# Reshaping a minibinder against an ADP-ribosyltransferase

The starting design was a helical minibinder of 90 residues, lying with its second helix across an NAD(P)(+)--arginine ADP-ribosyltransferase from Adineta, or possibly one domain of it. All structures and binding effects here were computed rather than measured, and may be mistaken.

Target sequence: MMRNRFLNSALSELEEVNQSPIYGYQHLPLLTLEESIEKLIPLVPGITDYVSAAKKQCNRSSSLLTNDESAAIYLYSMSISFFSCLNEALRAEKRHALKPWFFYLKLFITALEKLPSIRKTVWRGIPIDISSNFTDGDVHIWWSVNSCSMNPNIIQPFLGERGTLFIIETINGKDIAMFSAFPVEQEIVLMPGTRLRVKSSSFNHIDRLFVIPLEETDPQK

Starting binder: MSFEERIARMTILDLLILVILLLSLFQAAKRKGDRRRYEKYKRELEAIVEYGREQGIFDDEDDEDRRFIKQYLQTFARESGSERAARILA

Co-folded model of the target and the binder:
């Protein structure tokens, strides 16, 4: 349950973040996946084995991405602690917590940017009520990597009798299904720094289950 | 306004959301043995099944939201043992 990346970072997006986590890596060179995680070895137990598995199992047949880029997405999608460690670092108040991740982020974000941006309705949820944090018209910036799905079946079993369902209209969603360890999840990734406006809604809850409709906004508009 | 009148005013997306939430509440009530809430959610889901039949919602396989509605209601039919819902959704 707690290893489900469609649920893991949603709770953490409520934590206030004073600084954008996206500086500091844009000018770094692209390294192999193995090289990019060298500083993560003391931070993420077993990461070298995970990287080896990702390199063996990733999609090598796509012309969109290099093998290292494809493996970086595969590693993110694996059912292990890697994505939660990454997303904790992306939300950390202290910028130096993110520095060991910079080479991986360069590789991973470059890979995601090569994918087409899609405009889709995507679903995300958490099994707790956070509806009071979302006021109609407010803009939230989600700084971690947020996994959503085009398939609400991925989310519905985890709602229980209380929780929050996010329905998100994307502009720059990244479809990673063909590079994921779990293609059937139809995963759409929201890039760090995605801006989401709370949409007005006439339908917002039943009992303790709440619906938060969000739409991605372009900061220039 | 009756439940049936409320669902008749919903978009297909709103109806899908309603079905997702009611199914989650129904499953939770079933697990907890909460008979009052179980029967309430069961009646509401059955009303949606009848509405979907009347409106031809289950016949449109090209609309992704309508396909999800049908799938969730099929899950409801199996878990509730509702023979009428199962026949409608077959």
């Amino acid at each position: 349950m707690m290893r489900n990346r469609f649920l893991n970072s949603a709770l953490s997006e409520l934590e206030e973040v004073n600084q954008s986590p996206i500086y500091g890596y844009q000018h770094l060179p692209l390294l192999t996946l193995e090289e990019s995680i060298e500083k993560l070895i003391p931070l993420v137990p077993g990461i070298t084995d995970y990287v080896s598995a990702a390199k063996k199992q990733c999609n090598r047949s796509s012309s969109l991405l290099t093998n290292d880029e494809s493996a970086a997405i595969y590693l993110y999608s694996m059912s292990i602690s890697f994505f939660s460690c990454l997303n904790e670092a992306l939300r950390a108040e202290k910028r130096h917590a993110l520095k060991p991740w910079f080479f991986y982020l360069k590789l991973f974000i470059t890979a995601l940017e090569k994918l087409p941006s899609i405009r889709k309705t995507v679903w995300r949820g958490i099994p707790i009520d956070i509806s009071s944090n979302f006021t109609d018209g407010d803009v939230h910036i989600w700084w971690s990597v947020n996994s959503c799905s085009m398939n609400p079946n991925i989310i519905q079993p985890f709602l229980g009798e209380r929780g929050t369902l996010f329905i998100i209209e994307t502009i720059n969603g990244k479809d990673i299904a063909m590079f994921s360890a779990f293609p059937v999840e139809q995963e759409i990734v929201l890039m760090p720094g995605t801006r989401l406006r709370v949409k007005s809604s006439s339908f917002n809850h039943i009992d303790r289950l709440f619906v938060i409709p969000l739409e991605e906004t372009d900061p220039q508009k | 306004m009756s439940f049936e009148e409320r669902i008749a005013r919903m978009t297909i997306l709103d109806l899908l959301i309603l079905v997702i939430l009611l199914l989650s509440l129904f499953q939770a009530a079933k697990r907890k043995g909460d008979r009052r809430r179980y029967e309430k959610y069961k009646r509401e889901l059955e009303a949606i099944v009848e509405y979907g039949r009347e409106q031809g919602i289950f016949d449109d396989e090209d609309d992704e939201d309508r396909r999800f509605i049908k799938q969730y209601l099929q899950t409801f039919a199996r878990e509730s043992g509702s023979e009428r819902a199962a026949r409608i959704l077959a």

Along helix 2, binder L13, L16, I17 and I20 gathered around target W123, while binder L18, L21, L22 and L25 covered target I206 and its neighbours. Binder S24 and Q27 hydrogen-bonded to target Q156, and binder K32 formed a salt bridge with target E161. From helix 4, binder F68, Q71 and Y72 met the target around N151, P152 and N153.

## 1. Positions 14, 23 and 68

Changing the binder from D to T at position 14, L to V at 23 and F to D at 68 was expected to hurt badly. No reliable pose emerged. L23 had rested on target Q156, and F68 on target N151 and P152, so lost nonpolar contact may have been responsible. D14 had only grazed target F203.

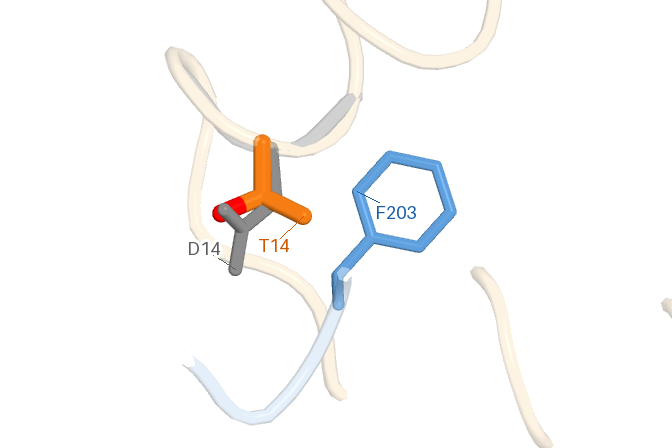
D to T at position 14, overlaid on the earlier pose, with the old side chain gray, the new one orange and target F203 blue. Each close-up shows one of several predicted models, with close polar atoms joined by dashes; some don't hold up in repeat predictions, and the text doesn't count them.

## 2. Positions 25, 32 and 71

L to D at position 25, K to R at 32 and Q to N at 71 were together expected to hurt severely. The binder could not be placed with confidence. L25 had lain against target E161, I206 and L209, where aspartate would probably face both a like charge and a greasy surface.

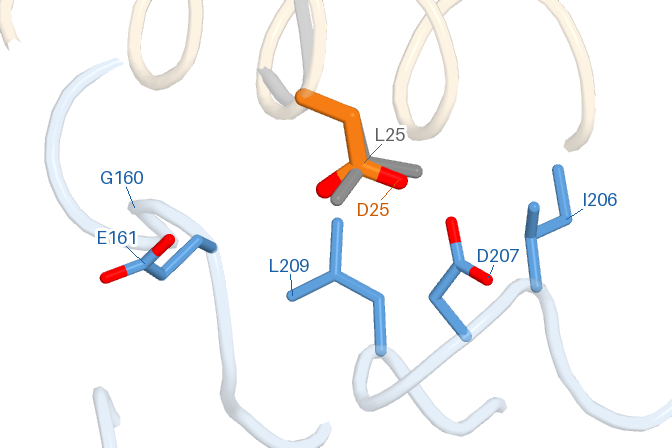
L to D at position 25, overlaid on the earlier pose near target E161, I206 and L209.

## 3. Positions 1, 21 and 82

A design with M to G at position 1, L to V at 21 and S to D at 82 was expected to help, and became the running best. The smaller V21 kept target I206 and L209 but gave up F203 and V211. Positions 1 and 82 had no lasting contact before or after. These contacts did not explain the gain.

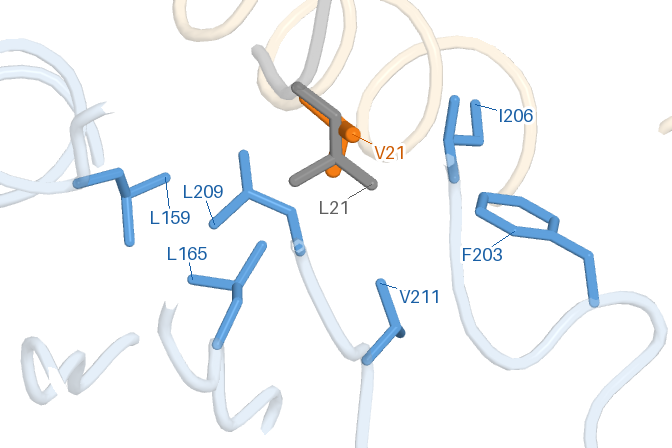
L to V at position 21, among target F203, I206, L209 and V211.

## 4. Positions 24, 32 and 72

S to Y at position 24, K to Y at 32 and Y to V at 72 were expected to hurt greatly, leaving the pose uncertain. In the running best, S24 touched target L159 and hydrogen-bonded to the G160 backbone, a spot perhaps too tight for tyrosine. The side chains that paired with target E161 and bonded to P152 and N153 were also replaced.

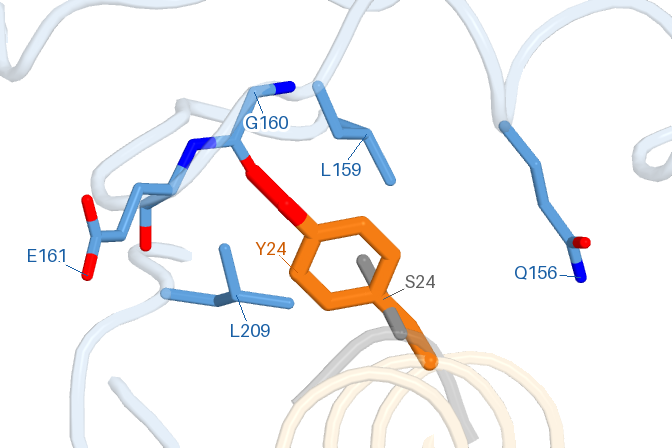
S to Y at position 24, beside target Q156, L159 and G160.

## 5. Positions 18, 28 and 68

Combining L to M at position 18, A to L at 28 and F to A at 68 was expected to hurt considerably. The binder shifted. M18 reached target I206 as well as F203, but A68 lost target N151 and P152, and binder L13, L16 and I17 all left target W123. Added bulk at 28 or the missing ring at 68 may have caused the movement.

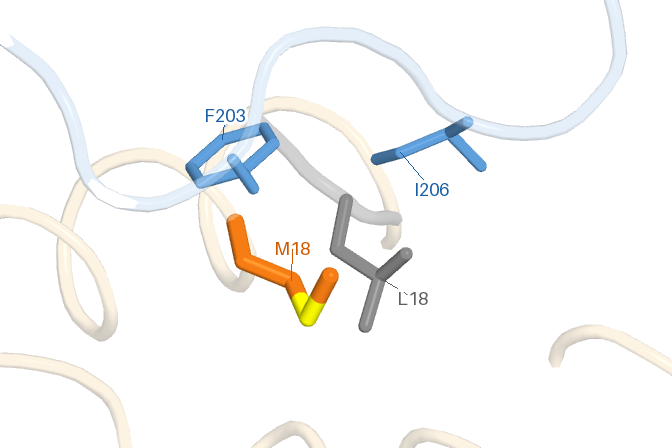
L to M at position 18, with target F203 and I206.

## 6. Positions 13, 41 and 71

Next came L to I at position 13, Y to N at 41 and Q to H at 71, a set expected to hurt badly. I13 still lay on target W123. However, N41 lost the tyrosine's hydrogen bond to target D207, and H71 only brushed its former bonding partner, target N153. This suggested that the polar contacts mattered.

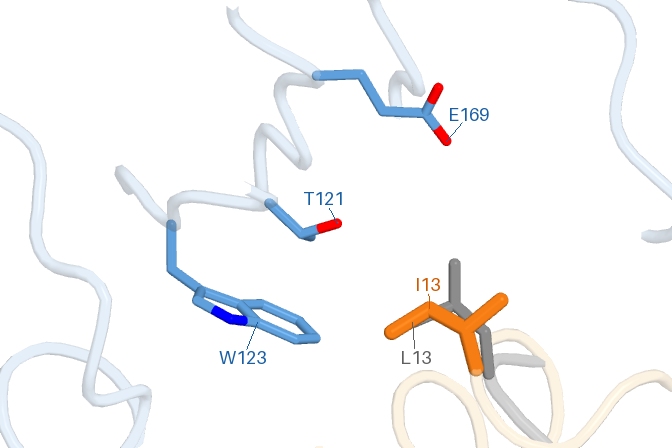
L to I at position 13, near target T121, W123 and E169.

## 7. Positions 13, 16 and 72

L to N at position 13, L to V at 16 and Y to Q at 72 were expected to hurt severely. No dependable pose was found. Both leucines had covered target W123, and a polar asparagine and a shorter valine plausibly suited its broad ring less well, though the substitution at 72 could have contributed.

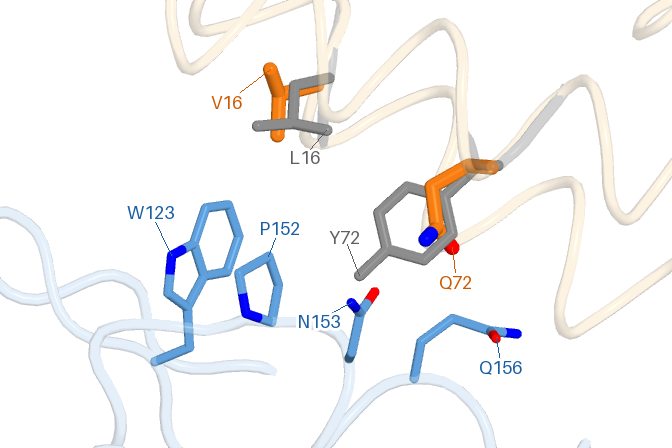
Y to Q at position 72 and L to V at 16, overlaid on the earlier pose near target W123, P152 and N153.

## 8. Positions 14, 23 and 71

Together, D to Y at position 14, L to T at 23 and Q to H at 71 were expected to hurt greatly. In the running best, D14 hydrogen-bonded to target S202, L23 leaned on target Q156, and Q71 bonded to target N153. Without a trustworthy new pose, the cause remained unclear.

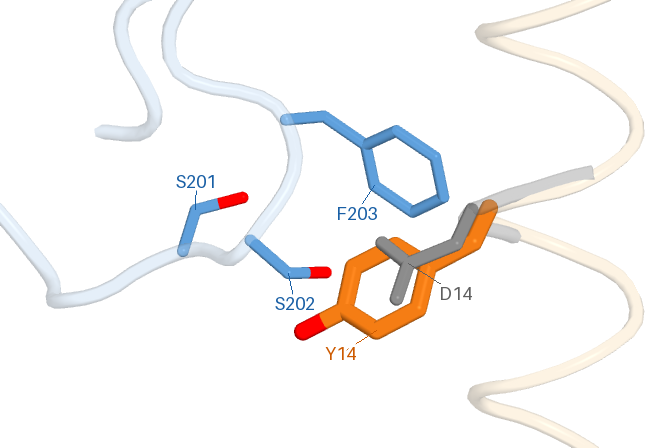
D to Y at position 14, beside target S201, S202 and F203.

## 9. Position 72

On its own, Y to L at position 72 was expected to help, and it joined the running best. Leucine gave up the tyrosine's hydrogen bonds to target P152 and N153 but stayed against N153 and Q156. Binder L16 now reached target P152, I20 reached target L165, and S24 bonded to the backbone of target Q156, while binder M10 and D14 let go of target F203 and S202. The smaller side chain may have allowed helix 2 to settle more favorably.

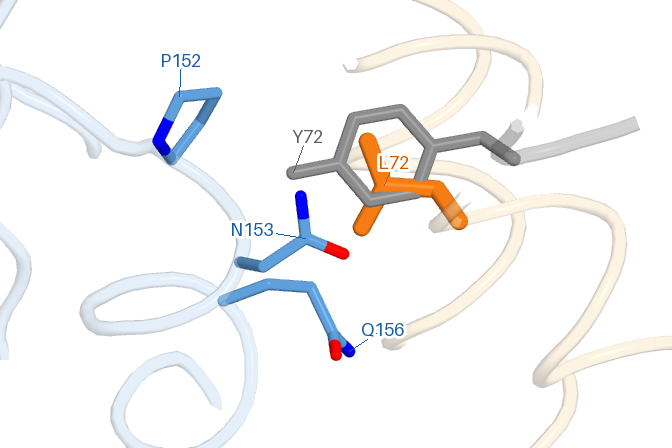
Y to L at position 72, against target P152, N153 and Q156.

## 10. Positions 21, 44 and 72

V to L at position 21, E to Q at 44 and L to H at 72 were expected to hurt considerably. L21 met target W123, L165 and I206, and position 44 still had no stable contact. H72 came away from target N153 and Q156, and binder S24 lost its bonds to Q156. Those losses probably outweighed gains such as a salt bridge from binder K40 to target D207.

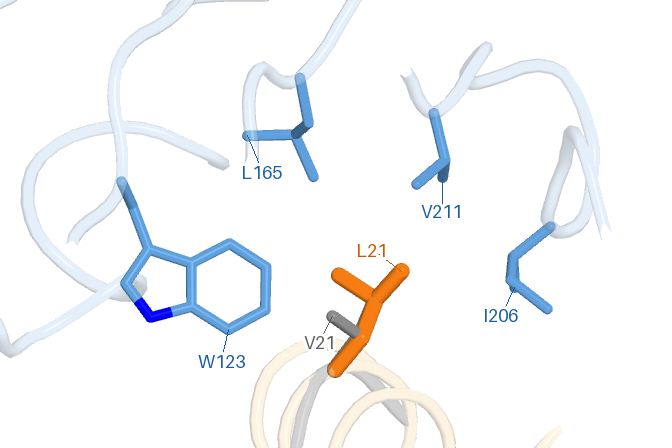
V to L at position 21 near target W123, L165 and I206, with the old binder overlaid on the new pose.

## 11. Positions 18, 21 and 32

L to Y at position 18, V to L at 21 and K to L at 32 were expected to help, and all were carried forward. L21 added target L165, H205 and V211 to the valine's I206 and L209, apparently filling this largely nonpolar patch better. Y18 kept target I206 but left F203, and L32 gave up the salt bridge to target E161. No single substitution could take the credit, especially as leucine at 21 also appeared in design 10.

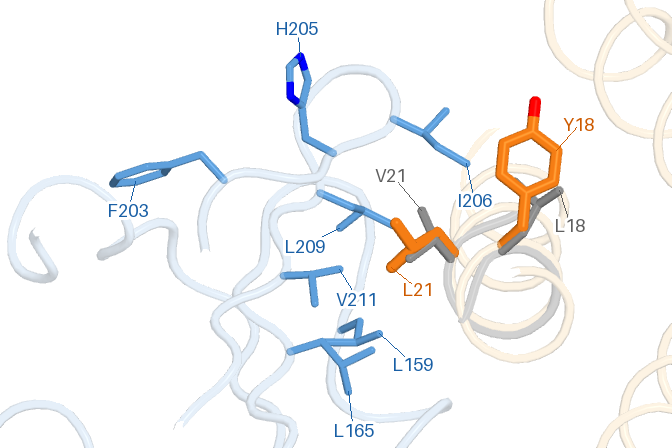
V to L at position 21 and L to Y at 18, among target L165, F203, H205, I206 and V211.

## 12. Positions 25, 64 and 71

Introducing L to D at position 25, E to D at 64 and Q to D at 71 was expected to hurt badly. D25 lost target L209 and scarcely reached E161 and I206. D64 dropped a salt bridge to target K120, and D71 a hydrogen bond to target N153. Aspartate has glutamate's charge with less reach, which may explain the broken bridge.

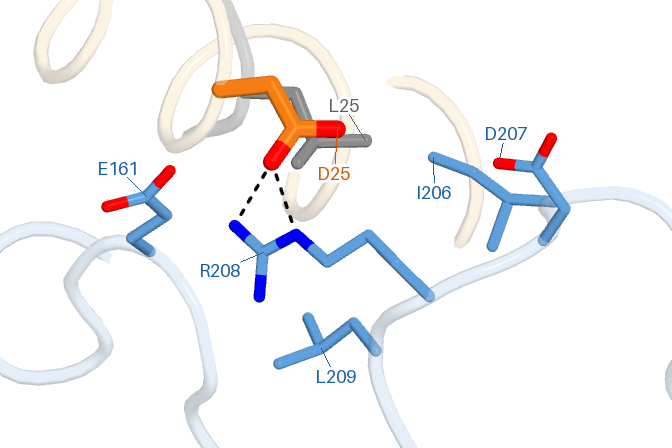
L to D at position 25, near target E161, I206, D207 and L209.

## 13. Positions 21, 22 and 71

The combination of L to V at position 21, L to V at 22 and Q to R at 71 was expected to hurt. V21 retained only target I206 and L209, V22 hardly met I206, and R71 lost the bond to target N153. Since valine at 21 had been part of an earlier gain, it could not simply be blamed.

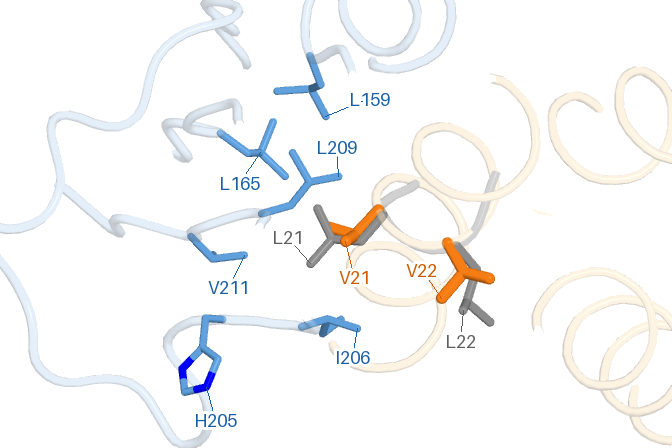
L to V at positions 21 and 22, with target L165, I206, L209 and V211.

## 14. Position 18

A lone substitution, Y to W at position 18, was expected to hurt severely. Tyrosine had rested on target I206, whereas tryptophan yielded no convincing pose. Leucine and methionine had also reached I206, so the double ring may have been too bulky.

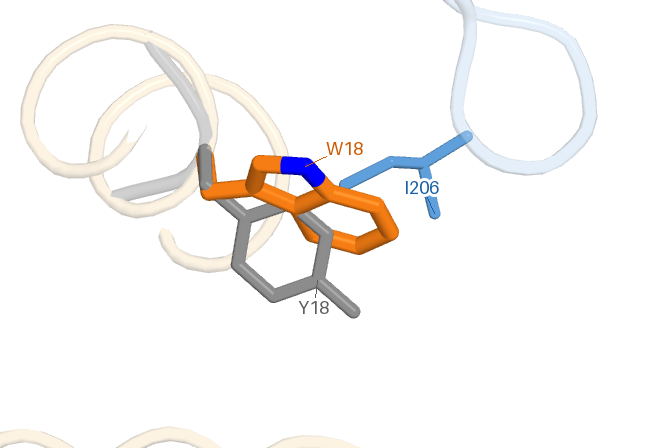
Y to W at position 18, overlaid on the earlier pose beside target I206.

## 15. Positions 13, 17 and 24

L to F at position 13, I to P at 17 and S to A at 24 were expected to hurt greatly, and the binder's placement became uncertain. L13 had touched target W123, and I17 target W123, I167 and V211. Proline lacks a backbone NH and probably disrupted helix 2, while alanine had no hydroxyl to bond with target Q156.

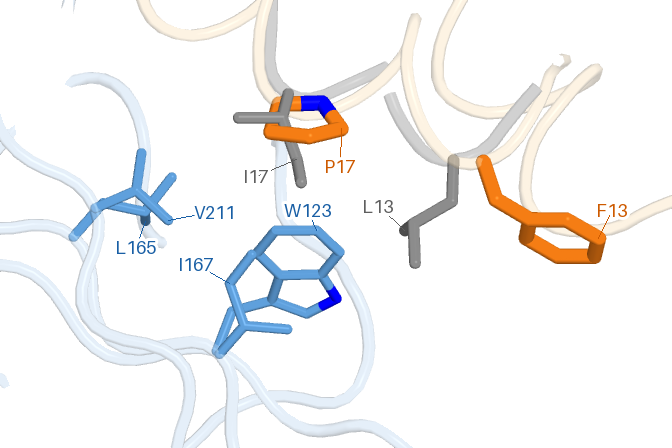
I to P at position 17 and L to F at 13, overlaid on the earlier pose near target W123, I167 and V211.

## 16. Position 32

L to F at position 32 was expected to make little difference and was not kept. The ring lay against target E161, which leucine had only skimmed. A nonpolar ring probably had little to gain beside an acidic side chain.

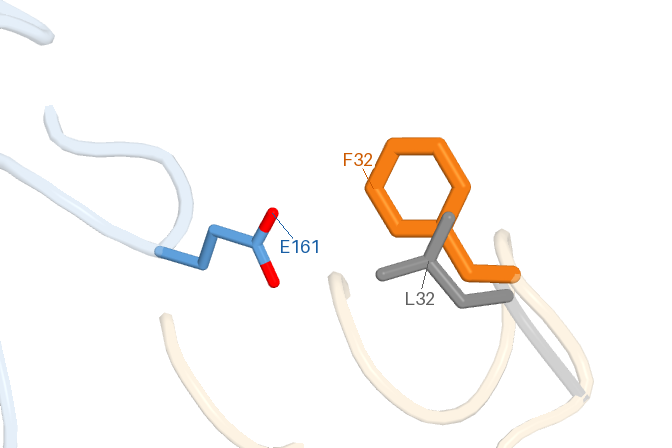
L to F at position 32, next to target E161.

## 17. Positions 13, 16 and 20

Substituting L to V at position 13, L to D at 16 and I to L at 20 was expected to hurt badly. All three left target W123 as the binder adopted a different pose, with D16 pairing with target K99 and L20 meeting target K39, K99 and F103. Placing a charge in the hydrophobic cluster likely disfavored the original site.

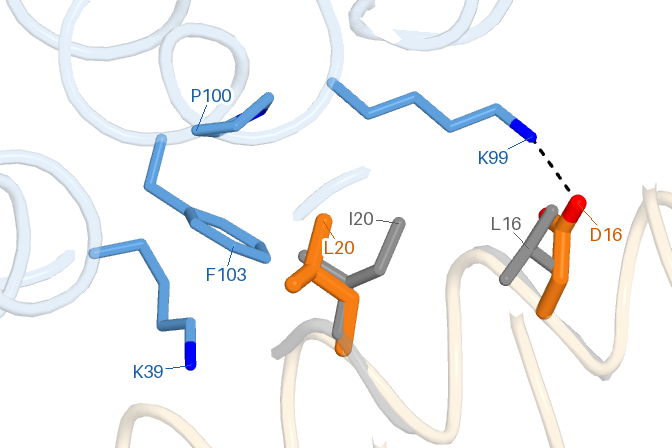
I to L at position 20 and L to D at 16 near target K39, K99 and F103, with the old binder overlaid on the new pose.

## 18. Position 27

Q to N at position 27 was expected to be roughly neutral, so the running best stood. The shorter amide lost its hydrogen bond to target Q156. Binder S24 switched from target Q156 to the G160 backbone, perhaps compensating in part.

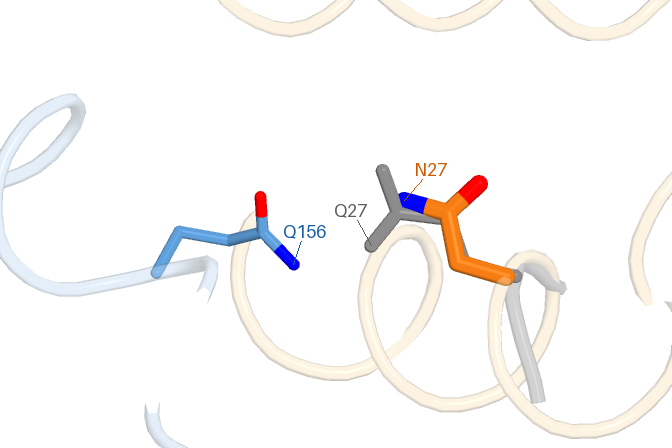
Q to N at position 27, beside target Q156.

## What this target wants from a binder

The best overall was design 11, predicted to be far better than the start. It carried M to G at position 1, L to Y at 18, K to L at 32, Y to L at 72 and S to D at 82, and its interface was modelled with confidence.

Final binder: GSFEERIARMTILDLLIYVILLLSLFQAAKRLGDRRRYEKYKRELEAIVEYGREQGIFDDEDDEDRRFIKQLLQTFARESGDERAARILA

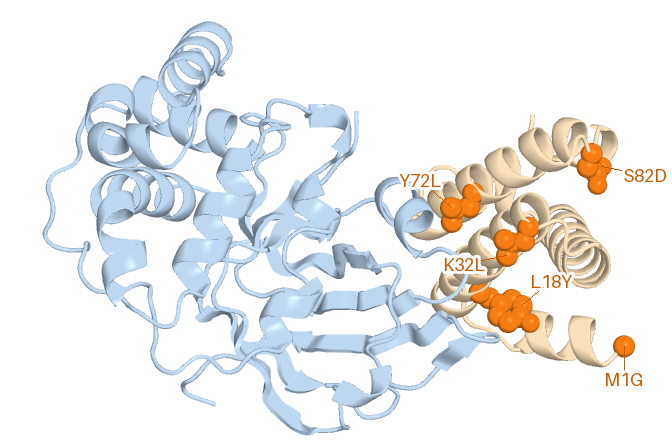
The final complex, with the target pale blue, the binder pale orange and side chains that differ from the start as orange spheres.

The predictions favored an unbroken helix with an aliphatic face: binder L13, L16, I17 and I20 around target W123, and L21, L22 and L25 around target I206. Position 21 accepted leucine or valine depending on context, and position 18 accepted tyrosine. On helix 4, they favored keeping F68 against target P152 and placing leucine rather than tyrosine at 72, the only gain traced to a single substitution.

Around this core, the favored design kept polar partners: binder S24 for target Q156, Y41 for target D207, E64 for target K120 and Q71 for target N153, although none was tested alone. Positions 27 and 32 appeared more forgiving.

The predictions disfavored tryptophan at 18. Less directly, through combined substitutions, they argued against aspartate at 16, 25 or 68, proline at 17, and bulky side chains at 24 or 28.